Engineer: Which surface of the target does the binder cover?

Analyst: The target is a ubiquitin-like domain-containing protein from Bdelloidea. The binder, an antibody Fv, covers a face made of strands, neighbouring helices and a loop near the C-terminus. Every structure and outcome here is a model's prediction, unverified by measurement.

Engineer: The target sequence is MSSKMHFLKLQIQYGGDVNELILSTNSSDPTVQELQQHIEKQLNIPTEVQRIMFKGQNLHEKPEGKLRRYGITNASLIRVVGRKQPIRR

The starting design is VH: QVQLKESGPGLVAPSQSLSITCTVSGLLLTNSEINWVRQPPGKGLEWLGMIAYRGTKAYNSTLKSRLSISKDNSKSQIFLKMNSLQTIDDARYYCVRMNLLKDIFDYWGQGTLVTVSA VL: QAVVTQESALTTSPGETVTLTCRSSTGAGMDNYLTNWVQEKPDHLFTGLIGATSNRLPGVPARFSGSLIGDKAALTITGAQTEDEAIYFCALEYENDSVFGGGTKLTVL

Backbone model:
């Protein structure tokens, strides 16, 4: 029974570009899986091909992991590798 | 022990289609990404495409119109089809596992040689 | 379309340290990518060496290491051996495509 939506603003480094991503969840400590789902929606990178790195650590190995355990906070820069999909109709 | 083995036709007539089967053991295709790579004689490697474990596909941007990749998880087989072959398509064709955790092409098949007879 | 550039050939001697480099044409430094290194030996024997820029695979000799040097990815062989004579490819993923470098032919004399 979450009473409020929580927002975490992240910087996503993808190739040579940096994109802002606003992670909105029912939890103040979202999971890697929730991050993966937001990346998929915003960048069109399917979760199954995402590689997510923060400070040299692999996040995608443990989708159930909580972002704060990696030290991820507002304005954190997260590196993402993965193939974009064409926009589907 | 992981093994990938390509099986193809060897010789293809010009303008015909190529079909290659990759048979995998020691891996489950429900949790593995398989890529196709070719090496023309005396040249480097060219990535052709991939199929991810839930079925997402991607193809080399310059070859996309001629390529199709599919798989059968229960048979541990991945299929490459390439249309409209010409002599420029002479190469050894490989299936390769991309290890997403290590981010590397770690397991390679032996490759199958394809020659387009002129 | 990205181009990945490697030295075409390098020569070293047994016991020497040699460094192979890998650079992209994208204008972004190689720290923006996860680079992998693959060895080709005769006849068409491919073996993965390094993933995620610096992670050596199990079973790969400790003399092989991956790193970043400036804007390039690097494969260093510390104490080269005659069996290290091979072609070495780097690869990265750029947008939709996986892109291999042209390969470096390493000769050990």
């Amino acid at each position: 029974m979450s009473s409020k939506m929580h927002f975490l603003k992240l910087q996503i480094q993808y190739g040579g570009d940096v994109n802002e991503l606003i992670l909105s969840t029912n939890s103040s400590d979202p999971t890697v899986q929730e991050l993966q789902q937001h990346i998929e929606k915003q960048l069109n990178i399917p979760t199954e091909v995402q590689r997510i790195m923060f400070k040299g650590q692999n996040l995608h190995e443990k989708p159930e992991g909580k972002l704060r355990r990696y030290g991820i906070t507002n304005a954190s820069l997260i590196r993402v590798v993965g193939r974009k999909q064409p926009i589907r109709r | 022990q992981v093994q990938l083995k390509e099986s193809g036709p060897g010789l293809v007539a010009p303008s015909q289609s190529l079909s290659i089967t990759c048979t995998v053991s020691g891996l489950l295709l429900t949790n593995s990404e398989i890529n196709w790579v070719r090496q023309p004689p005396g040249k480097g490697l060219e990535w052709l495409g991939m199929i991810a474990y839930r079925g997402t596909k991607a193809y080399n941007s310059t070859l996309k119109s001629r390529l199709s990749i599919s798989k059968d998880n229960s048979k541990s087989q991945i299929f490459l089809k390439m249309n409209s072959l010409q002599t420029i398509d002479d190469a050894r064709y490989y299936c390769v596992r991309m290890n997403l955790l290590k981010d590397i092409f770690d397991y390679w098949g032996q490759g199958t040689l394809v020659t387009v007879s002129a | 379309q990205a181009v990945v550039t490697q030295e075409s050939a390098l020569t070293t001697s047994p016991g020497e340290t040699v460094t192979l480099t890998c650079r992209s044409s994208t204008g972004a430094g190689m720290d923006n990518y996860l680079t992998n290194w693959v060895q080709e030996k005769p006849d068409h024997l491919f073996t993965g060496l390094i993933g995620a820029t610096s992670n050596r695979l199990p079973g790969v000799p400790a003399r092989f290491s991956g790193s970043l040097i400036g804007d390039k990815a690097a494969l260093t062989i510390t104490g080269a051996q005659t069996e290290d004579e091979a072609i070495y490819f780097c690869a990265l993923e750029y947008e939709n495509d996986s892109v291999f470098g042209g390969g470096t032919k390493l000769t050990v004399l």

Numbering is sequential along each chain. H: and L: mark the binder's heavy and light chains, and unprefixed residues are the target's. Describe the change in predicted affinity from L:Asn32Leu + L:Leu34Pro + L:Ser98Asp.

Analyst: Predicted affinity falls sharply, and the starting sequence remains the working design. There, CDR-L1 hydrogen-bonds to Gln13 through L:Asn32 and rests on Met53 and Val81 through L:Leu34, while L:Ser98 in CDR-L3 hydrogen-bonds to Arg83. The variant has no reliable placement. Proline may distort CDR-L1, but the three effects cannot be separated.

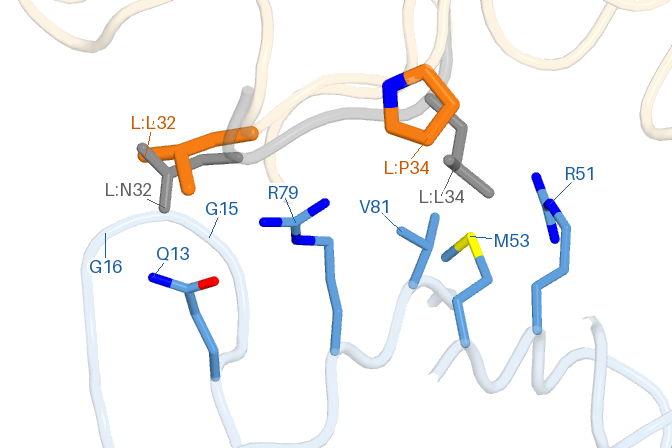
L:Asn32Leu + L:Leu34Pro near Gln13, Met53 and Val81, with old side chains gray, new ones orange and target residues blue. Dashes in these pictures mark polar contacts in a single prediction; some don't hold up in repeat predictions, and the text doesn't count them.

Engineer: True or false: H:Tyr53Ala + H:Arg54Lys + L:Asn32Lys would cost some binding.

Analyst: False; it gains predicted binding and becomes the working design. In CDR-H2, H:Ala53 trades packing on Glu48 for a backbone hydrogen bond to it. H:Lys54 keeps its backbone bond and packing there, but loses arginine's salt bridge and its bond to Thr47. L:Lys32 now lies against Gln13, and H:Thr56 picks up Val49. Perhaps the loop's fit around Glu48 matters more than that salt bridge.

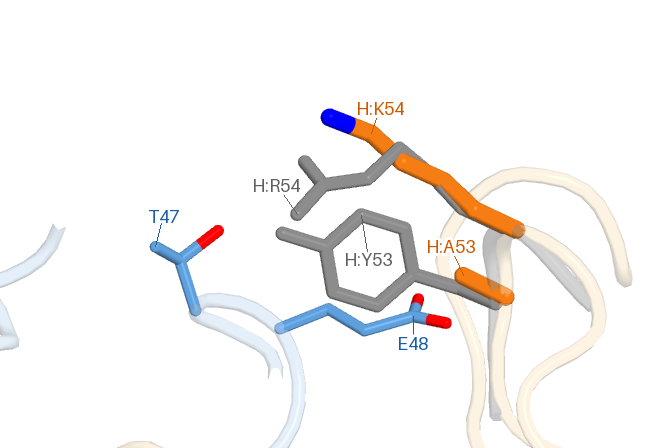
H:Arg54Lys + H:Tyr53Ala beside Thr47 and Glu48.

Engineer: Say what H:Met50Tyr + H:Lys54Ser + H:Thr56Phe + H:Leu101Ile does to the interaction.

Analyst: It loosens the predicted interaction greatly and is dropped. In the working design, H:Met50 lies against Arg83, H:Lys54 and H:Thr56 hold Glu48, and H:Leu101 in CDR-H3 meets Asn58 and Glu61. Phenylalanine lacks threonine's hydroxyl for Glu48, and the new rings may crowd CDR-H2, but no dependable pose is available to check this.

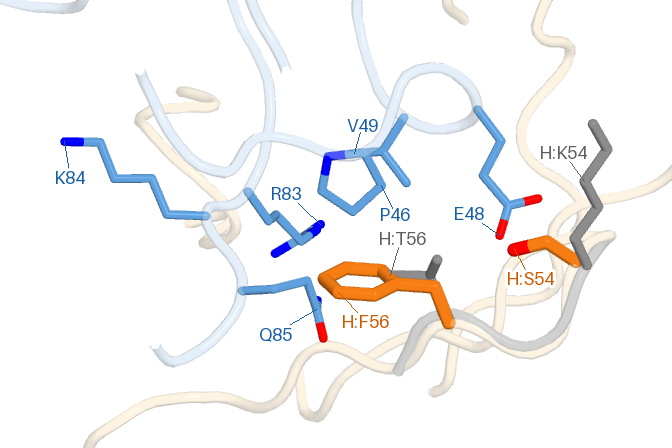
H:Thr56Phe + H:Lys54Ser overlaid on the earlier pose, near Pro46, Glu48 and Val49.

Engineer: Is binding gained or reduced with H:Leu100Pro + L:Lys32Thr + L:Glu93Ile?

Analyst: Much reduced in the prediction, so we keep the working design. The model cannot place this variant with confidence. L:Glu93 in CDR-L3 forms salt bridges with Arg51 and Arg83, which isoleucine cannot do. Proline could also disturb H:Leu100's backbone bond to His60, and threonine may fall short of Gln13.

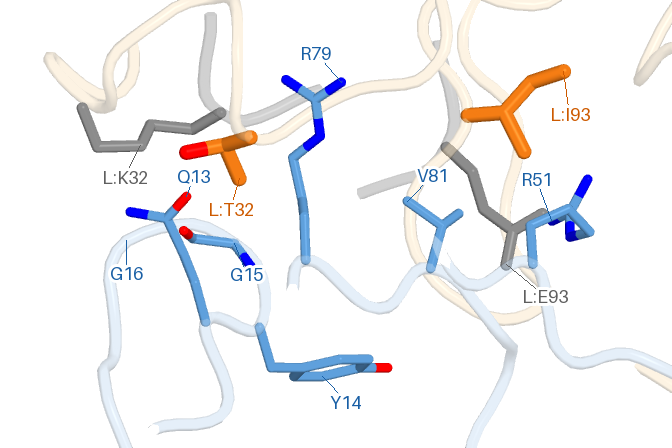
L:Glu93Ile + L:Lys32Thr overlaid on the earlier pose, near Gln13, Arg51 and Val81.

Engineer: Does H:Gly55His + L:Leu34Tyr + L:Glu93Asp tend to improve or spoil binding?

Analyst: It is predicted to spoil it badly, and is set aside. H:His55 adds a backbone bond to Glu48, and L:Tyr34 extends to Arg79. L:Asp93 keeps both salt bridges, but loses its packing on Val81, Gly82 and Arg83 and its bond to the Arg83 backbone. Glutamate's extra carbon may matter as well as its charge.

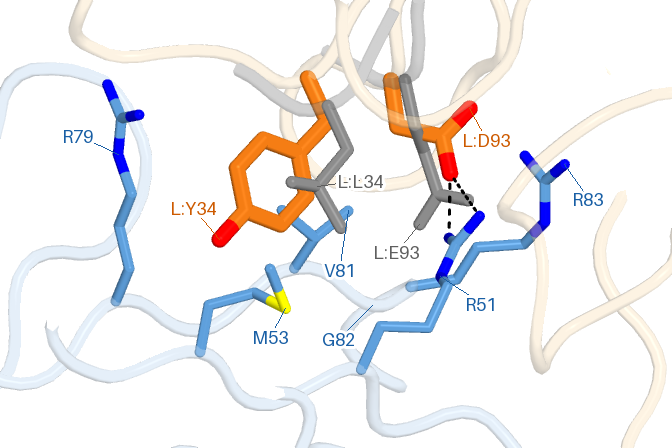
L:Leu34Tyr + L:Glu93Asp among Arg51, Met53, Val81 and Arg83.

Engineer: How does predicted affinity change with H:Lys57Thr + H:Leu100Ile + L:Lys32Asp + L:Ser98Asp?

Analyst: It falls steeply, and none is kept. H:Thr57 gains a backbone bond to Gln85, L:Asp32 bonds to Gln13, and L:Asp98 forms a salt bridge with Arg83. H:Ile100 adds Val49 but loses the bond to His60, while H:Thr56 leaves Val49 and L:Asn96 shifts its bonding from Arg83 to Lys84. These exchanges don't explain so large a drop.

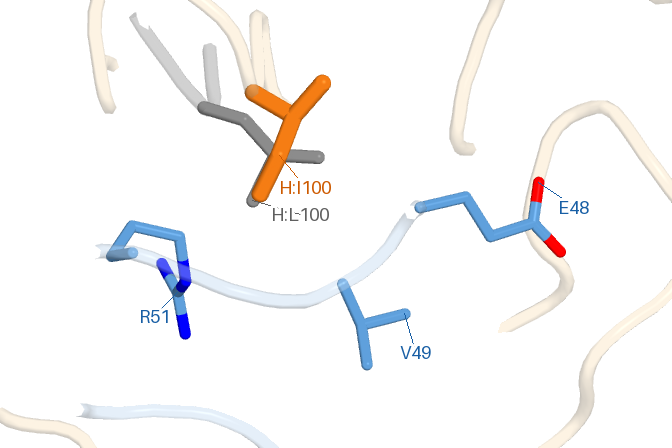
H:Leu100Ile beside Glu48, Val49 and Arg51.

Engineer: True or false: H:Met50Arg + H:Lys57Arg + H:Leu100Pro + L:Asn96His would cost some binding.

Analyst: True; much predicted binding is lost, and the variant is discarded without a trustworthy pose. H:Met50 and L:Asn96 both contact Arg83 in the working design, so an arginine at H:50 could meet repulsion. Proline again replaces the leucine that lies on Arg51, whereas H:Lys57 only grazes Gln85.

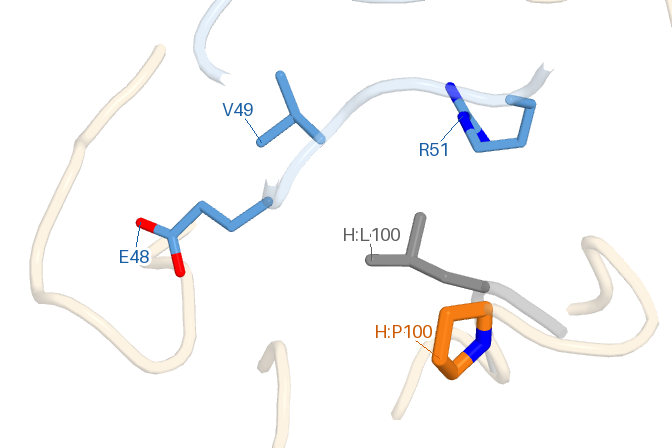
H:Leu100Pro overlaid on the earlier pose, near Val49 and Arg51.

Engineer: What does H:Thr56Ile + H:Lys57Arg + L:Asp31Gly do to the interaction?

Analyst: It loosens it markedly in the model, so the working design stands. H:Arg57 gains a backbone bond to Gln85, and L:Gly31 retains one to Arg79. But H:Ile56 loses Val49 and both hydrogen bonds to Glu48, and H:Ala53 loses its bond too. A purely hydrocarbon side chain probably suits this acidic spot poorly.

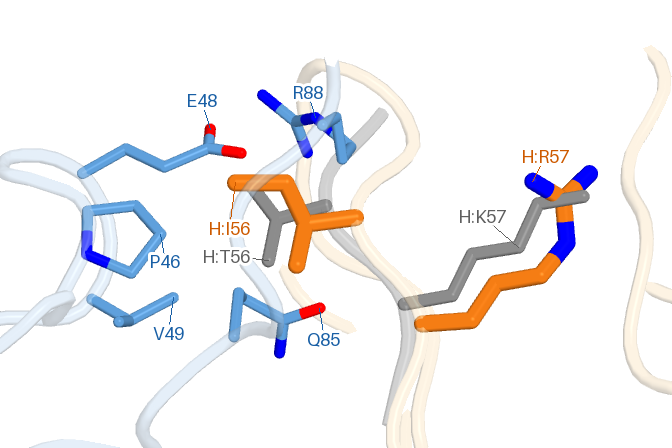
H:Thr56Ile + H:Lys57Arg near Pro46, Glu48 and Gln85.

Engineer: Is binding gained or reduced with H:Thr56Ser + H:Leu100Tyr + L:Tyr33Arg?

Analyst: Strongly reduced, by prediction, and nothing carries forward. H:Ser56 keeps the Glu48 bonds but packs only against Pro46, suggesting that threonine's methyl helps fill the site. L:Arg33 gives up tyrosine's contact with Gly15. H:Tyr100 spreads from Glu48 to Arg51 and onto His60, yet that wider contact does not rescue the combination.

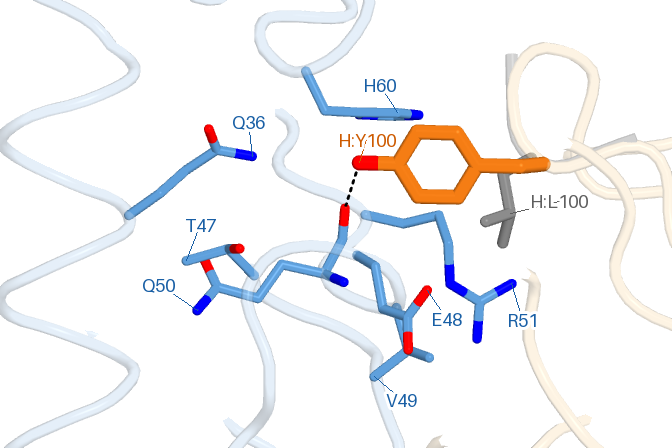
H:Leu100Tyr among Glu48, Val49, Gln50, Arg51 and His60.

Engineer: Does H:Ala53Tyr + H:Ile104Tyr + H:Asp106Glu tend to improve or spoil binding?

Analyst: It is predicted to improve it, giving a new working design. The restored H:Tyr53 keeps the backbone bond to Glu48, and neither CDR-H3 substitution touches the target steadily. Elsewhere, H:Glu33 gains a salt bridge with Arg83, H:Gly55 bonds to Glu48 and H:Leu100 reaches Val49, though H:Leu101 loses its bond to Asn58. The benefit may come indirectly, through loop positioning.

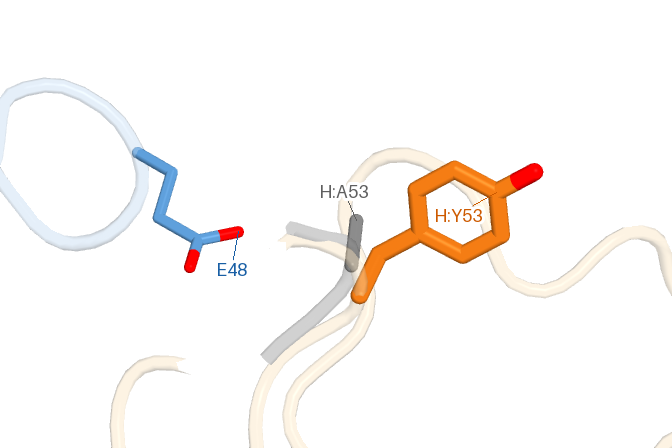
H:Ala53Tyr beside Glu48.

Engineer: Describe the change in predicted affinity from H:Tyr53Lys + H:Thr56Met + L:Leu34Trp.

Analyst: Predicted affinity falls a long way, and the set is dropped. H:Lys53 touches Glu48 without forming a salt bridge, and the backbone bonds from H:53 and H:55 disappear. H:Met56 loses the hydroxyl bond. L:Trp34 adds Arg51, while L:Glu93 stops packing on Arg83. The thinner bonding around Glu48 is a plausible cause.

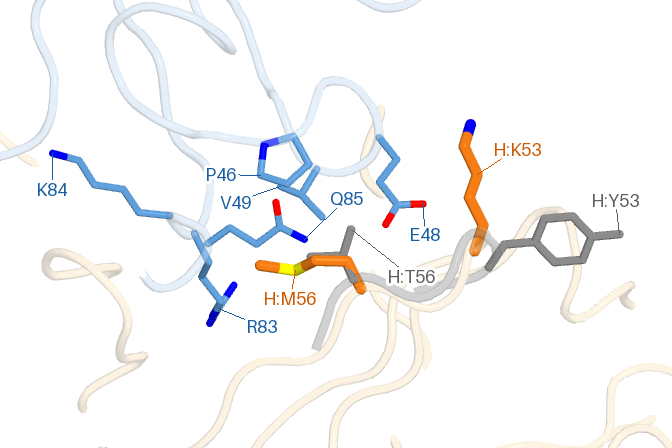
H:Thr56Met + H:Tyr53Lys near Pro46, Glu48, Val49 and Arg83.

Engineer: True or false: H:Thr56Met + L:Leu34Lys + L:Ser98Ile would cost some binding.

Analyst: True; the predicted loss is large, and we retain the working design. The binder sits differently, with H:Met56 leaving Glu48 for Gln85, Pro86 and Arg88. L:Lys34 leaves Met53 and Val81 for Tyr14, bringing its positive charge near Arg83. L:Ile98 cannot make serine's bond to Arg83. Mismatched polarity at these positions may unseat the original arrangement.

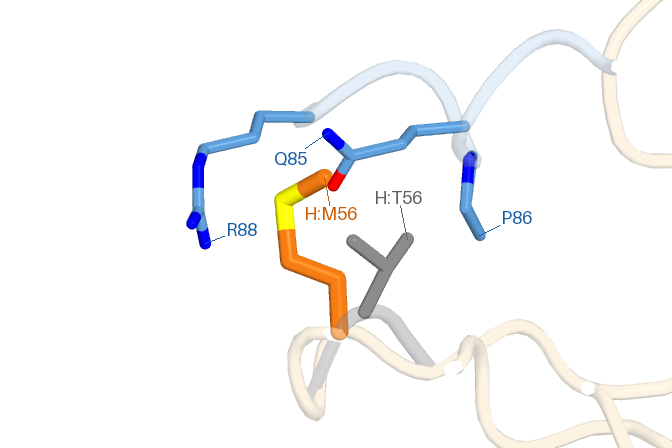
H:Thr56Met near Gln85, Pro86 and Arg88, with the old binder overlaid on the new pose.

Engineer: Say what H:Met50Arg + H:Gly55Leu + H:Leu101Ile does to the interaction.

Analyst: It loosens the predicted interaction and is not adopted. The pose changes here too. H:Arg50 sits near the like-charged Arg83, H:Leu55 loses Glu48, and H:Ile101 moves from His60 and Glu61 to Val49, Arg51 and Gly82. Repulsion and added bulk in CDR-H2 could both contribute.

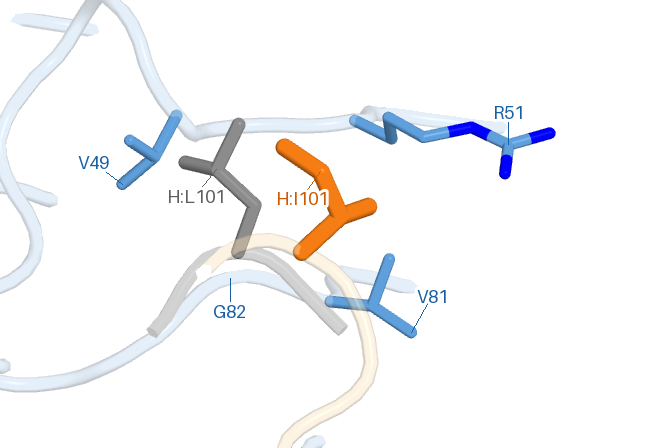
H:Leu101Ile near Val49, Arg51 and Gly82, with the old binder overlaid on the new pose.

Engineer: Is binding gained or reduced with H:Leu100Tyr + L:Leu34Val + L:Glu93Asp?

Analyst: Predicted binding is heavily reduced, so these are left behind. H:Tyr100 loses Val49 and Arg51 and merely brushes His60, while L:Val34 preserves leucine's contacts. L:Asp93 retains only the Arg83 salt bridge, although H:Glu33 picks up Arg51. Again, aspartate seems too short to do all that glutamate does.

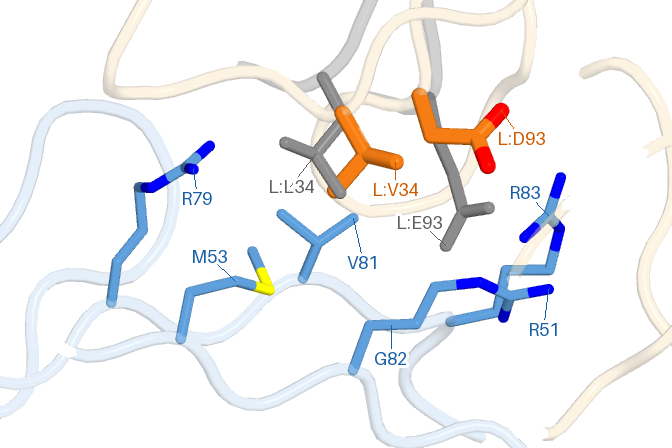
L:Glu93Asp + L:Leu34Val among Arg51, Met53, Val81 and Arg83.

Engineer: Does H:Leu29Phe + H:Asp103Asn + L:Asp31Glu + L:Lys32Leu tend to improve or spoil binding?

Analyst: It improves predicted binding, and all four enter the working design. H:Phe29 makes no steady contact, H:Asn103 replaces a salt bridge to Arg51 with a hydrogen bond, and L:Glu31 keeps the backbone bond to Arg79. L:Leu32 rests on Gln13 but leaves Gly15. Elsewhere, H:Lys57 bonds to Gln85, H:Ala58 meets Arg83, and L:Leu34 trades Met53 for Arg51. The contacts single out no cause.

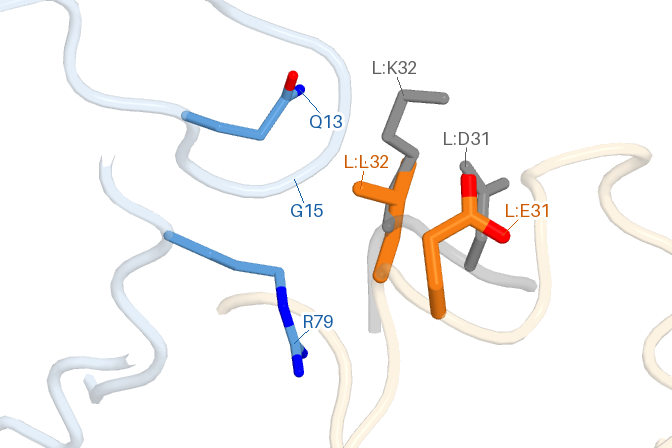
L:Lys32Leu + L:Asp31Glu near Gln13, Gly15 and Arg79.

Engineer: How does predicted affinity change with H:Met98Ala + H:Lys102Tyr + H:Asn103Trp + L:Glu93Met?

Analyst: It falls sharply, and the working design stays. L:Met93 still lies on Val81 and Arg83 but loses both salt bridges. H:Tyr102 reduces a salt bridge with Glu61 to a hydrogen bond, H:Trp103 loses the bond to Arg51, and H:Ala98 gives up a faint touch there. Packing apparently cannot replace these polar partners.

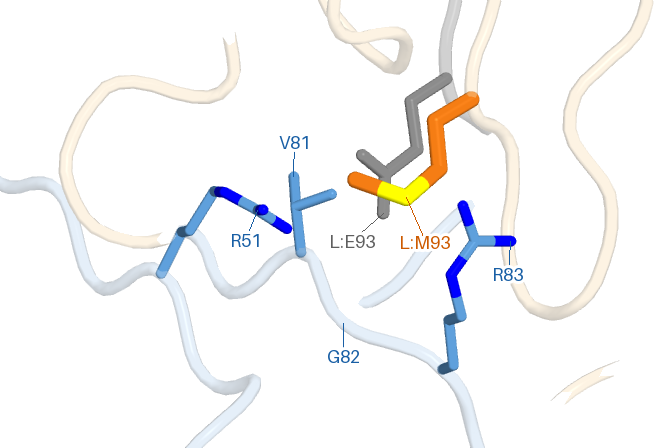
L:Glu93Met among Arg51, Val81, Gly82 and Arg83.

Engineer: Which design is best overall?

Analyst: The one from step 15, with a confidently modelled interface and far better predicted binding than the start. Its net substitutions are H:Leu29Phe + H:Arg54Lys + H:Asp103Asn + H:Ile104Tyr + H:Asp106Glu + L:Asp31Glu + L:Asn32Leu.

Its sequence is VH: QVQLKESGPGLVAPSQSLSITCTVSGLLFTNSEINWVRQPPGKGLEWLGMIAYKGTKAYNSTLKSRLSISKDNSKSQIFLKMNSLQTIDDARYYCVRMNLLKNYFEYWGQGTLVTVSA VL: QAVVTQESALTTSPGETVTLTCRSSTGAGMELYLTNWVQEKPDHLFTGLIGATSNRLPGVPARFSGSLIGDKAALTITGAQTEDEAIYFCALEYENDSVFGGGTKLTVL

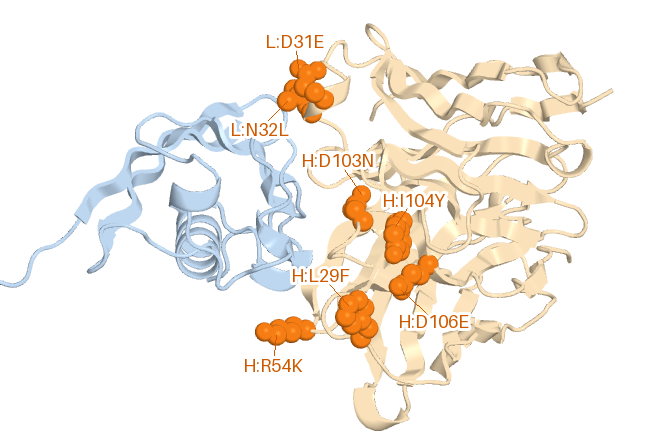
The final complex, with the target pale blue, the binder pale orange and side chains differing from the start as orange spheres.

Engineer: What does this target want from a binder?

Analyst: Every step combines substitutions, so individual preferences are inferences. The predictions favor a long acidic side chain at L:93, bridging Arg51 and Arg83 while lying on Val81. Around Arg83, they favor H:Glu33, uncharged H:Met50, and the hydrogen-bonding L:Asn96 and L:Ser98. Glu48 is best held by the CDR-H2 backbone, with glycine at H:55 and threonine's hydroxyl and methyl at H:56.

They also favor leucines at H:100 and L:34 against Val49, Arg51 and Val81, lysine at H:102 for Glu61, and a small polar partner for Arg51 at H:103. L:32 appears more tolerant. They disfavor positive charge beside Arg83, proline at H:100 or L:34, a shorter or uncharged residue at L:93, and bulky hydrophobic replacements for H:Thr56.